Student: What surface does this antibody Fv cover on its target, an acyl-CoA thioesterase from an unclassified Sarcina?

The target sequence is MIEEEMMLKETVIQKANAFSAYNHIEMTVVKKDYAEVRLELVPESMNFRGTVHGGAYFTMADMCSGIVCRTDGRSYATQHASVEYLRAADGGVLTGRGRVIHRGRTSCVVEVRITTEEDKLVFIGTFQFACIGDKTKMVLPH

The starting binder is VH: EVQLVESGGGLVQPGGSLRLSCAASGFRIKYSIMHWVRQAPGKGLEWVGALDYKGDAYYNSNLKSRFTISRDTSKNTVYLQMNSLRAEDTAVYYCARSYLSPSRNNLFYWGQGTLVTVSS VL: DIQMTQSPSSLSASVGDRVTITCRASESVYDALSWYQQKPGKAPKLLIYNADELRSGVPSRFSGSGSGTDFTLTISSLQPEDFATYYCKQGYSYPLTFGQGTKVEIK

Predicted structure:
């Protein structure tokens, strides 16, 4: 599957993904075993201390890792994640970069790193997916 | 890429008024704290004021009666309205951006400035 | 208002020297302290934020330290391009306040 086809296919998937759109997360790069997403931080992304909510990092990373694992055309469900919250941030744009670190018959493991506009590493996570079908399937709007 | 471009500077007589504009691109001003900082010739930096993401304005104590910061989020532009101008208001006026925290205010991005000269 | 006092007001040093500039706040600003470099005719540039965080693209010879009221900017080996005026600024409480500046001259 060529990169342009992957991007188009993932664009259709992300139109059906209201949770990612609700969280202001955008897909910017998709290629085999790799993806980038961006998150423009808004006040609603912050915790009561005025720094980025841990859930915002996690949501961004979960979306990014899901895009990455689907680049082989198969269907996946999240099985496990292990994450580290490394630095606070208080605004701007976050960039998430995901890459496959293991792909097998029944599983895919993706590492996601999130950086600030100042190139500071704020989050790292390892996401494990179970393959649940030979082709990505979607629930399309009526 | 983030860019800030100030405009509206020039020569004005004492007692006059002037409105400066700061056009922003590469980010939404609605999700930032936007600042004005000035520098008189040969002098240091002086914070003029800021507009937070809620649209609430904060000012240098010495300037708040004469200066007003506002924005138009649809144009992604911040304004500084200066009234009752005095010779000591002669300075280069910079627009600057910080992120969302009102207790950090790190000025990551600056424009190139616009010169205001108050002289008879 | 929180007053920021910089020291020294100016200095001259040779290429390769270690340069230290200090900044004192009249009350605690925690780590909400940033350092800016300004060259003649140019806008200031942020070097260090949150007291000790180096901005991306700033040479590693620059470092910041301190917390509370006492802060230091260090240039470990002064280079000719480091001729500039340096300002500290507290970002903790409005109104924001700058130090008066330190002019660094290269011999």
């Amino acid at each position: 599957m060529i990169e342009e086809e992957m991007m188009l296919k993932e664009t259709v998937i992300q139109k059906a993904n209201a949770f990612s759109a609700y969280n202001h997360i955008e897909m910017t790069v998709v290629k085999k075993d790799y993806a980038e997403v961006r998150l423009e931080l808004v006040p609603e992304s912050m915790n009561f201390r005025g720094t980025v909510h841990g859930g915002a990092y996690f949501t961004m990373a979960d979306m990014c890792s899901g895009i990455v694992c689907r680049t082989d055309g198969r269907s996946y469900a999240t099985q496990h994640a292990s994450v580290e919250y490394l630095r606070a941030a208080d605004g701007g744009v976050l960039t998430g970069r995901g890459r496959v670190i293991h792909r097998g018959r029944t599983s895919c493991v993706v590492e996601v790193r999130i950086t600030t506009e100042e190139d500071k590493l704020v989050f790292i996570g390892t996401f494990q997916f179970a393959c649940i079908g030979d082709k990505t399937k979607m629930v399309l709007p009526h | 890429e983030v860019q800030l471009v100030e405009s509206g500077g020039g020569l004005v007589q004492p007692g006059g008024s002037l409105r400066l504009s700061c056009a922003a691109s590469g980010f939404r001003i609605k999700y930032s704290i936007m600042h004005w900082v000035r520098q008189a010739p040969g002098k240091g930096l002086e914070w003029v004021g800021a507009l937070d993401y809620k649209g609430d304005a904060y000012y240098n104590s010495n300037l708040k009666s004469r200066f007003t910061i506002s924005r138009d989020t649809s144009k992604n532009t911040v304004y500084l309205q200066m009234n009752s101008l005095r010779a000591e208001d002669t300075a280069v006026y910079y627009c600057a951006r910080s992120y969302l925290s009102p207790s950090r205010n790190n000025l990551f991005y600056w424009g190139q400035g616009t010169l205001v000269t108050v002289s008879s | 208002d929180i007053q920021m006092t910089q020291s020294p007001s100016s200095l001259s040093a040779s290429v390769g020297d270690r340069v230290t500039i200090t900044c004192r706040a009249s009350e605690s600003v925690y780590d909400a302290l940033s350092w800016y470099q300004q060259k003649p005719g140019k806008a200031p540039k942020l070097l260090i934020y949150n007291a000790d965080e180096l901005r991306s693209g700033v040479p590693s010879r620059f470092s910041g330290s301190g917390s509370g009221t006492d802060f230091t900017l260090t240039i470990s080996s002064l280079q000719p391009e480091d001729f500039a005026t340096y300002y500290c600024k507290q970002g903790y409480s409005y109104p924001l306040t700058f130090g008066q500046g330190t002019k660094v001259e290269i011999k």

Tutor: It covers a patch of loops and strands where acidic side chains lie alongside a small hydrophobic stretch. All structures and binding outcomes here are computed predictions, and none comes from an experiment. HC and LC mark the binder's heavy and light chains, numbered sequentially rather than by an antibody scheme.

At the start, HC Y31, HC Y53 and HC L100 gather around target P43, and HC R28 pairs with target E40. The third HC loop reaches target D90 and E117, while the LC meets target E118 through K120.

Student: What does HC L100→Y + HC R104→A do to the interaction?

Tutor: It is predicted to loosen it greatly. HC L100 rests against target V42 and P43 and shares a backbone hydrogen bond with target D90, which HC R104 only grazes. The candidate has no reliable bound structure, so crowding by the larger tyrosine is just one possibility.

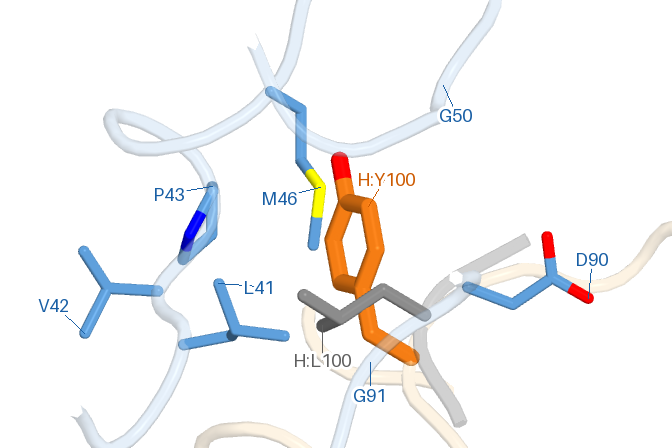
HC L100→Y near target V42, P43 and D90, with the old side chain gray, the new one orange and target residues blue. Dashes in these pictures mark polar contacts in a single prediction; some don't hold up in repeat predictions, and the text doesn't count them.

Student: Should HC Y53→F + HC Y99→F + HC F108→L bind worse than the current lead?

Tutor: No, it should bind about the same, so the starting design stays. HC F53 still meets target P43, and HC L108 target E118. Without its hydroxyl, HC F99 loses the hydrogen bonds to target E117 and E118 but still lies over D90, G91 and G92. A new salt bridge from HC R104 to target D90 may help compensate.

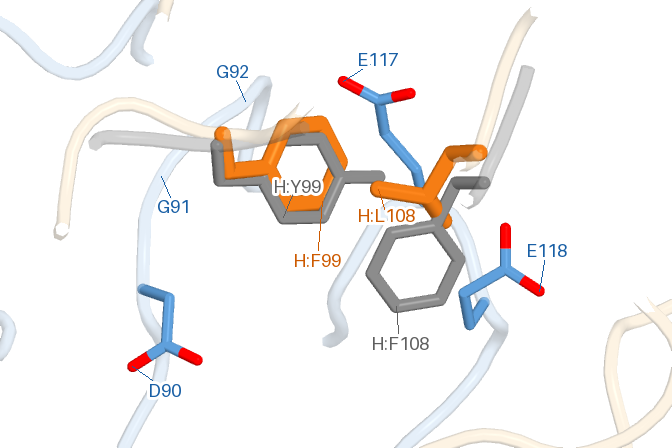
HC Y99→F + HC F108→L beside target D90, G91, E117 and E118.

Student: Does HC R28→L + HC Y31→M + HC L100→G make the binder stick better?

Tutor: No, predicted binding is far worse, and no credible placement emerges. Leucine cannot keep the salt bridge from HC R28 to target E40. The HC Y31 ring and HC L100 side chain, which cover target V42 and P43, also go. Any of these losses could matter.

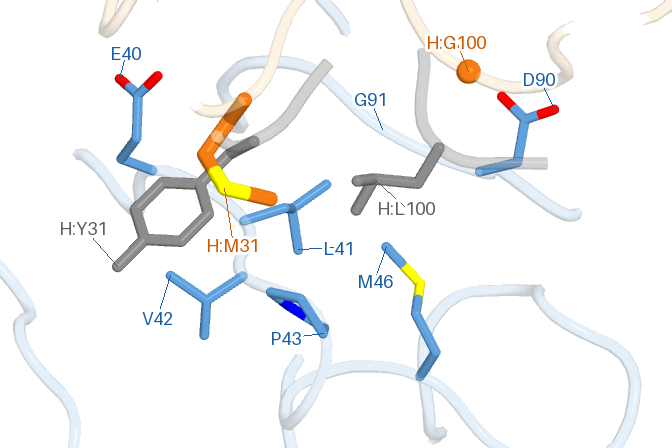
HC Y31→M + HC L100→G beside target E40, V42 and P43.

Student: Suppose someone swaps in HC Y53→P + HC L100→R + HC F108→I. Is that an upgrade?

Tutor: No, a large predicted downgrade. The original residues touch target P43, V42 and E118, but their replacements cannot be placed with confidence. Arginine would bring charge to a hydrophobic spot, and proline might distort the second HC loop.

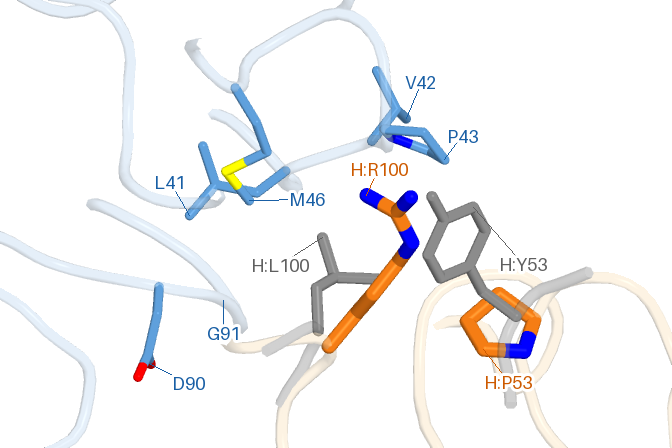
HC L100→R + HC Y53→P near target V42, P43 and M46.

Student: Is HC Y99→R + LC S56→K enhancing, neutral or detrimental for affinity?

Tutor: Detrimental, as modelled. HC R99 forms salt bridges with target E117 and E118, and LC K56 with target D119. However, the tyrosine's packing against target G92 and E117 disappears, along with the HC R97 bridge to E117 and the HC S101 hydrogen bond to D90. Complementary charge apparently fails to repay what it displaces.

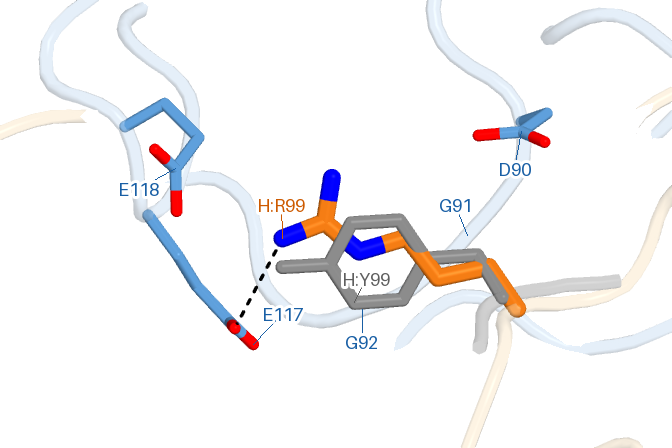
HC Y99→R among target D90, G92, E117 and E118.

Student: Were the binder to carry HC L100→V + LC Y49→R, how would it fare?

Tutor: Far worse than the current lead, by prediction, with no dependable binding geometry. Valine may fall short of target V42 and P43, while arginine removes a framework ring that lies against target E118 and K120. Their effects cannot be separated.

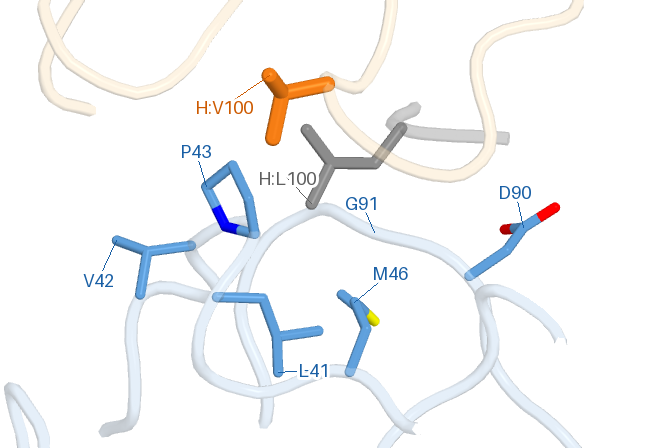
HC L100→V near target L41, V42 and P43.

Student: What happens to the interaction with HC R28→K + HC Y99→A + HC S101→A?

Tutor: It is expected to loosen sharply, and the bound arrangement is uncertain. Lysine keeps the charge that suits target E40, but the alanines remove the ring over target G91 and G92 and the serine hydroxyl near D90. Since glycines let a ring lie close to the backbone, losing that ring is a plausible cost.

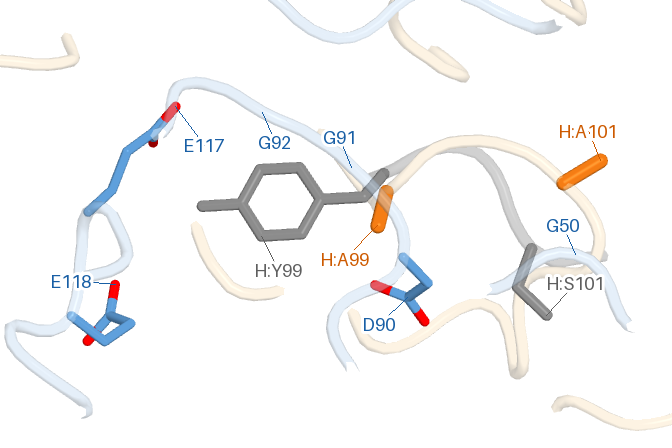
HC Y99→A + HC S101→A beside target D90, G91 and G92.

Student: Should the candidate with HC R28→H + HC S101→V + LC E53→D bind worse?

Tutor: No, predicted binding is about level, and these replacements are not kept. HC H28 trades the salt bridge with target E40 for hydrogen bonds and packing. HC V101 still holds target D90 through its backbone, and LC D53 bridges to target R87, which the glutamate hardly touches.

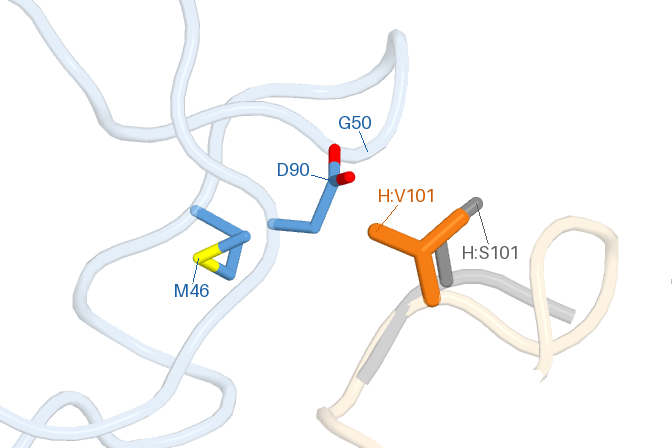
HC S101→V near target M46, G50 and D90.

Student: Does HC R28→T + HC S101→N + HC F108→Y give a better grip?

Tutor: Yes, it improves predicted binding and becomes the current lead. HC T28 hydrogen-bonds to target E40 in place of the salt bridge. HC N101 stays against target D90 without the earlier backbone hydrogen bond, and HC Y108 keeps the contact with target E118. These contacts do not clearly explain the gain or single out a replacement.

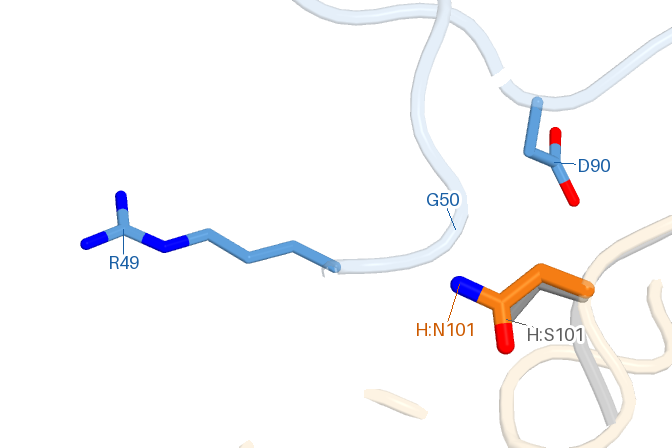
HC S101→N near target R49, G50 and D90.

Student: Would swapping in HC N101→K + HC R104→Y be an upgrade?

Tutor: No, a steep computed downgrade. HC K101 remains against target D90 and adds a backbone hydrogen bond, while HC Y104 only brushes D90, as the arginine does. Farther off, LC L54 loses its hydrogen bond to target K120 and LC S56 its packing against E118. The LC may shift, though the size of the drop is hard to explain.

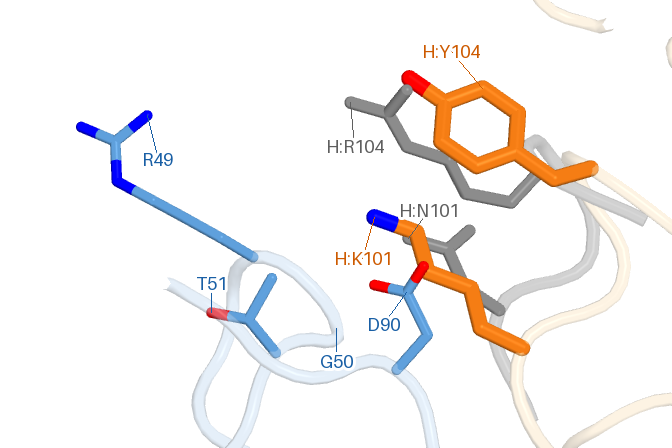
HC N101→K + HC R104→Y near target R49, G50, T51 and D90.

Student: How would you classify HC Y31→T + HC L100→Y + LC L54→M?

Tutor: Strongly detrimental to predicted affinity. HC T31 hydrogen-bonds to target E40 but gives up V42 and P43. HC Y100 reaches the backbone of target G50, yet loses V42 and the backbone bond to D90. LC M54 keeps the backbone bond to target K120. Uncovering the hydrophobic target V42 may outweigh the new polar contacts.

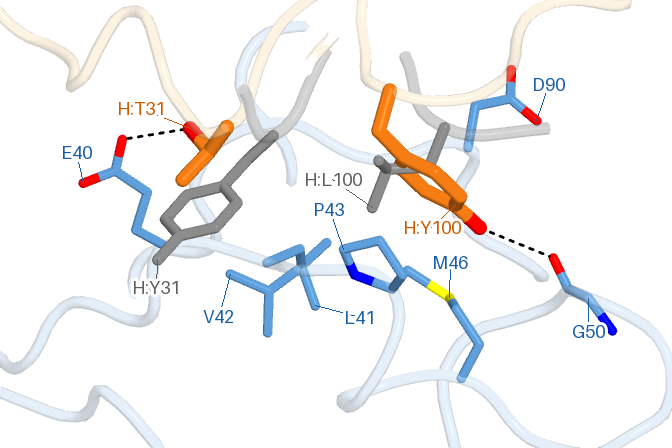
HC L100→Y + HC Y31→T around target E40, V42, P43 and G50.

Student: How would HC Y53→H + HC Y108→L fare against the current lead?

Tutor: Likely worse, the predictions say. HC H53 still meets target P43 and HC L108 target E118, so the contacts offer little explanation. The larger tyrosines may fit better, although HC L108 also appears in an earlier neutral candidate.

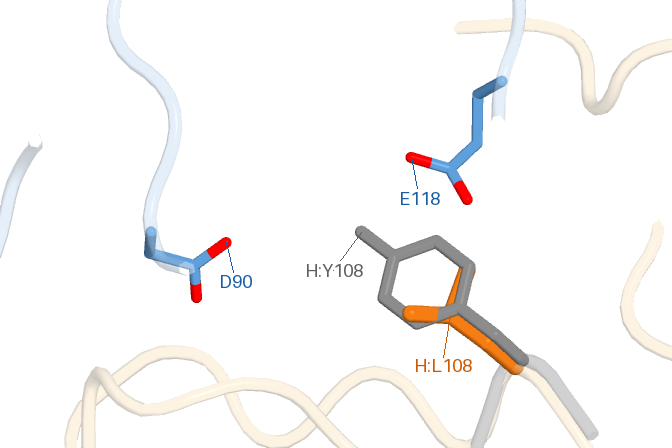
HC Y108→L with target D90 and E118.

Student: What does HC Y31→F + HC Y99→H + HC N101→G do to the interaction?

Tutor: It loosens the modelled interaction. HC F31 preserves the tyrosine's contacts. HC H99 finds hydrogen bonds to target D90 and G91 but loses G92 and E117. HC G101 exchanges packing against target D90 for a backbone bond, while HC L100 loses its own bond there. A poorer fit of this loop is a reasonable inference.

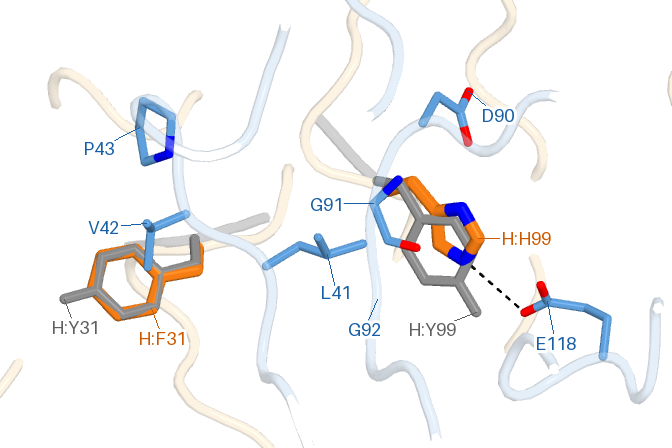
HC Y99→H + HC Y31→F with target V42, P43, D90 and G91.

Student: Should HC Y99→R + HC N101→D bind worse than the current lead?

Tutor: Yes, far worse by prediction, with no trustworthy complex to inspect. The ring over target G91 and G92 is gone, and aspartate would put a negative charge beside target D90, where repulsion is plausible.

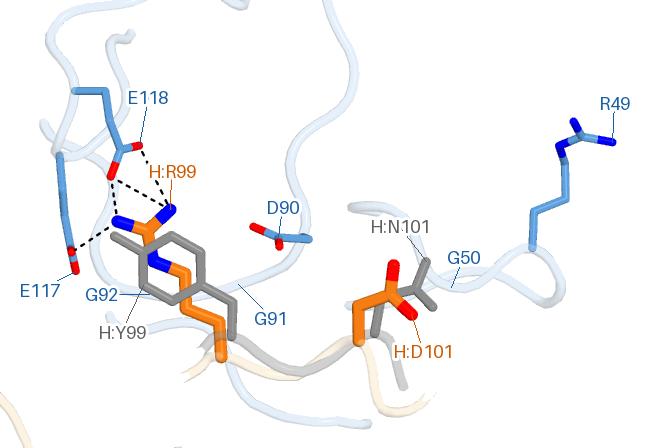
HC Y99→R + HC N101→D near target D90, G91, G92 and E117.

Student: Does HC F27→L + HC Y53→I + LC S56→N help the binder stick?

Tutor: No, computed binding is worse. HC I53 keeps target P43, and LC N56 keeps target E118 and D119. HC L27 loses a faint contact with target E40, and neighbouring HC T28 loses its backbone bond to E40. Perhaps the phenylalanine supports the shape of the first HC loop.

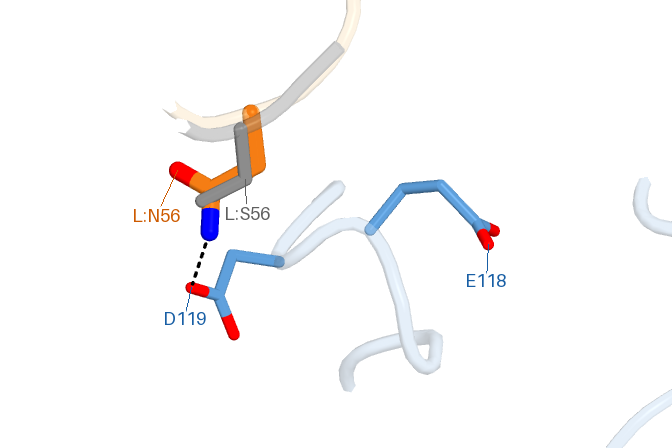
LC S56→N beside target E118 and D119.

Student: Suppose the replacements are HC T28→H + HC N105→Q. Is that an upgrade?

Tutor: Yes, a predicted upgrade, and it becomes the current lead. HC H28 retains the hydrogen bonds to target E40 and adds packing against it. HC L100 gains target L41, while HC N101 gains target G50 and a backbone bond to D90. Neither residue at HC 105 touches the target steadily, but an indirect effect is possible, so histidine cannot take sole credit.

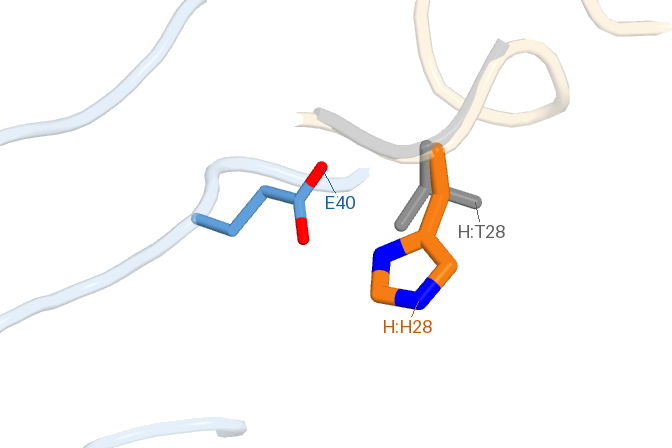
HC T28→H beside target E40.

Student: Is HC R97→Q + HC L100→I + HC R104→P enhancing, neutral or detrimental?

Tutor: Severely detrimental in the prediction, which yields no convincing bound position. In the current lead, HC R97 bridges to target E117 and HC R104 to target D90, and both charges go. Branched isoleucine may also fit target L41, V42, P43 and M46 less well, and proline may bend the loop.

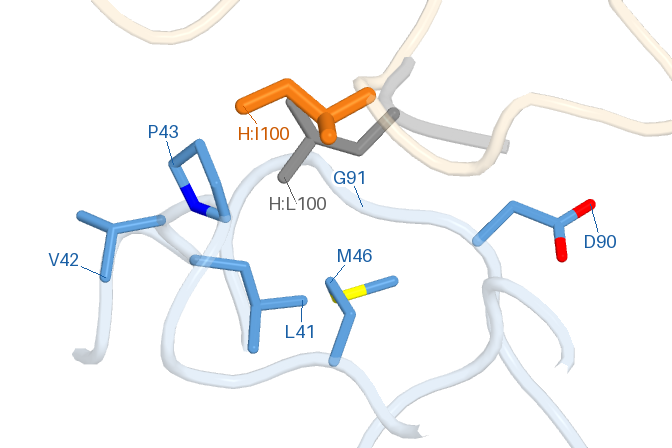
HC L100→I laid onto the earlier design's pose, near target L41, V42, P43 and M46.

Student: Which design comes out best overall?

Tutor: The one carrying HC R28→H + HC S101→N + HC N105→Q + HC F108→Y. It is predicted to bind better than the start, with moderate confidence in its interface.

Its sequence is VH: EVQLVESGGGLVQPGGSLRLSCAASGFHIKYSIMHWVRQAPGKGLEWVGALDYKGDAYYNSNLKSRFTISRDTSKNTVYLQMNSLRAEDTAVYYCARSYLNPSRQNLYYWGQGTLVTVSS VL: DIQMTQSPSSLSASVGDRVTITCRASESVYDALSWYQQKPGKAPKLLIYNADELRSGVPSRFSGSGSGTDFTLTISSLQPEDFATYYCKQGYSYPLTFGQGTKVEIK

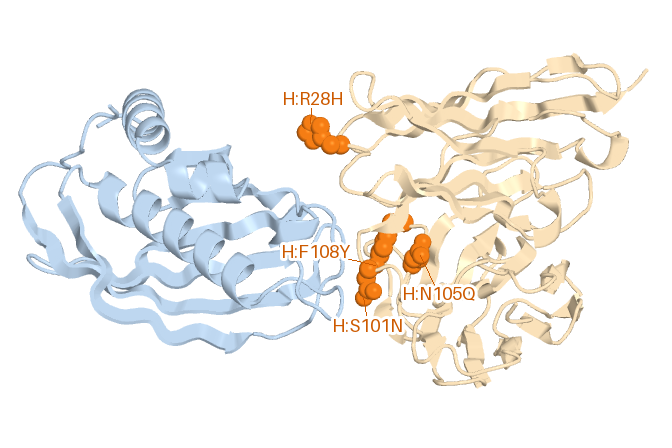
The whole final complex, with the target pale blue, the binder pale orange and side chains that differ from the start as orange spheres.

Student: What does this target want from a binder?

Tutor: The predictions favor hydrophobic cover over target V42 and P43, from HC L100 and aromatic rings at HC 31 and HC 53. Every candidate replacing HC L100 fares far worse, though always with other replacements alongside. HC 99 seems to need a six-membered ring over target D90 through G92, with the hydroxyl less important.

Around that core, they favor histidine at HC 28 against target E40, asparagine at HC 101 against D90, and tyrosine at HC 108 against E118, each supported only in combination. They also favor keeping HC R97 and HC R104 paired with target E117 and D90, and preserving the LC contacts along target E118 through K120.

Avoid shrinking the core side chains or putting charge at HC 99 through HC 101. Acidic as this surface is, added positive charge does not improve predicted binding in these candidates.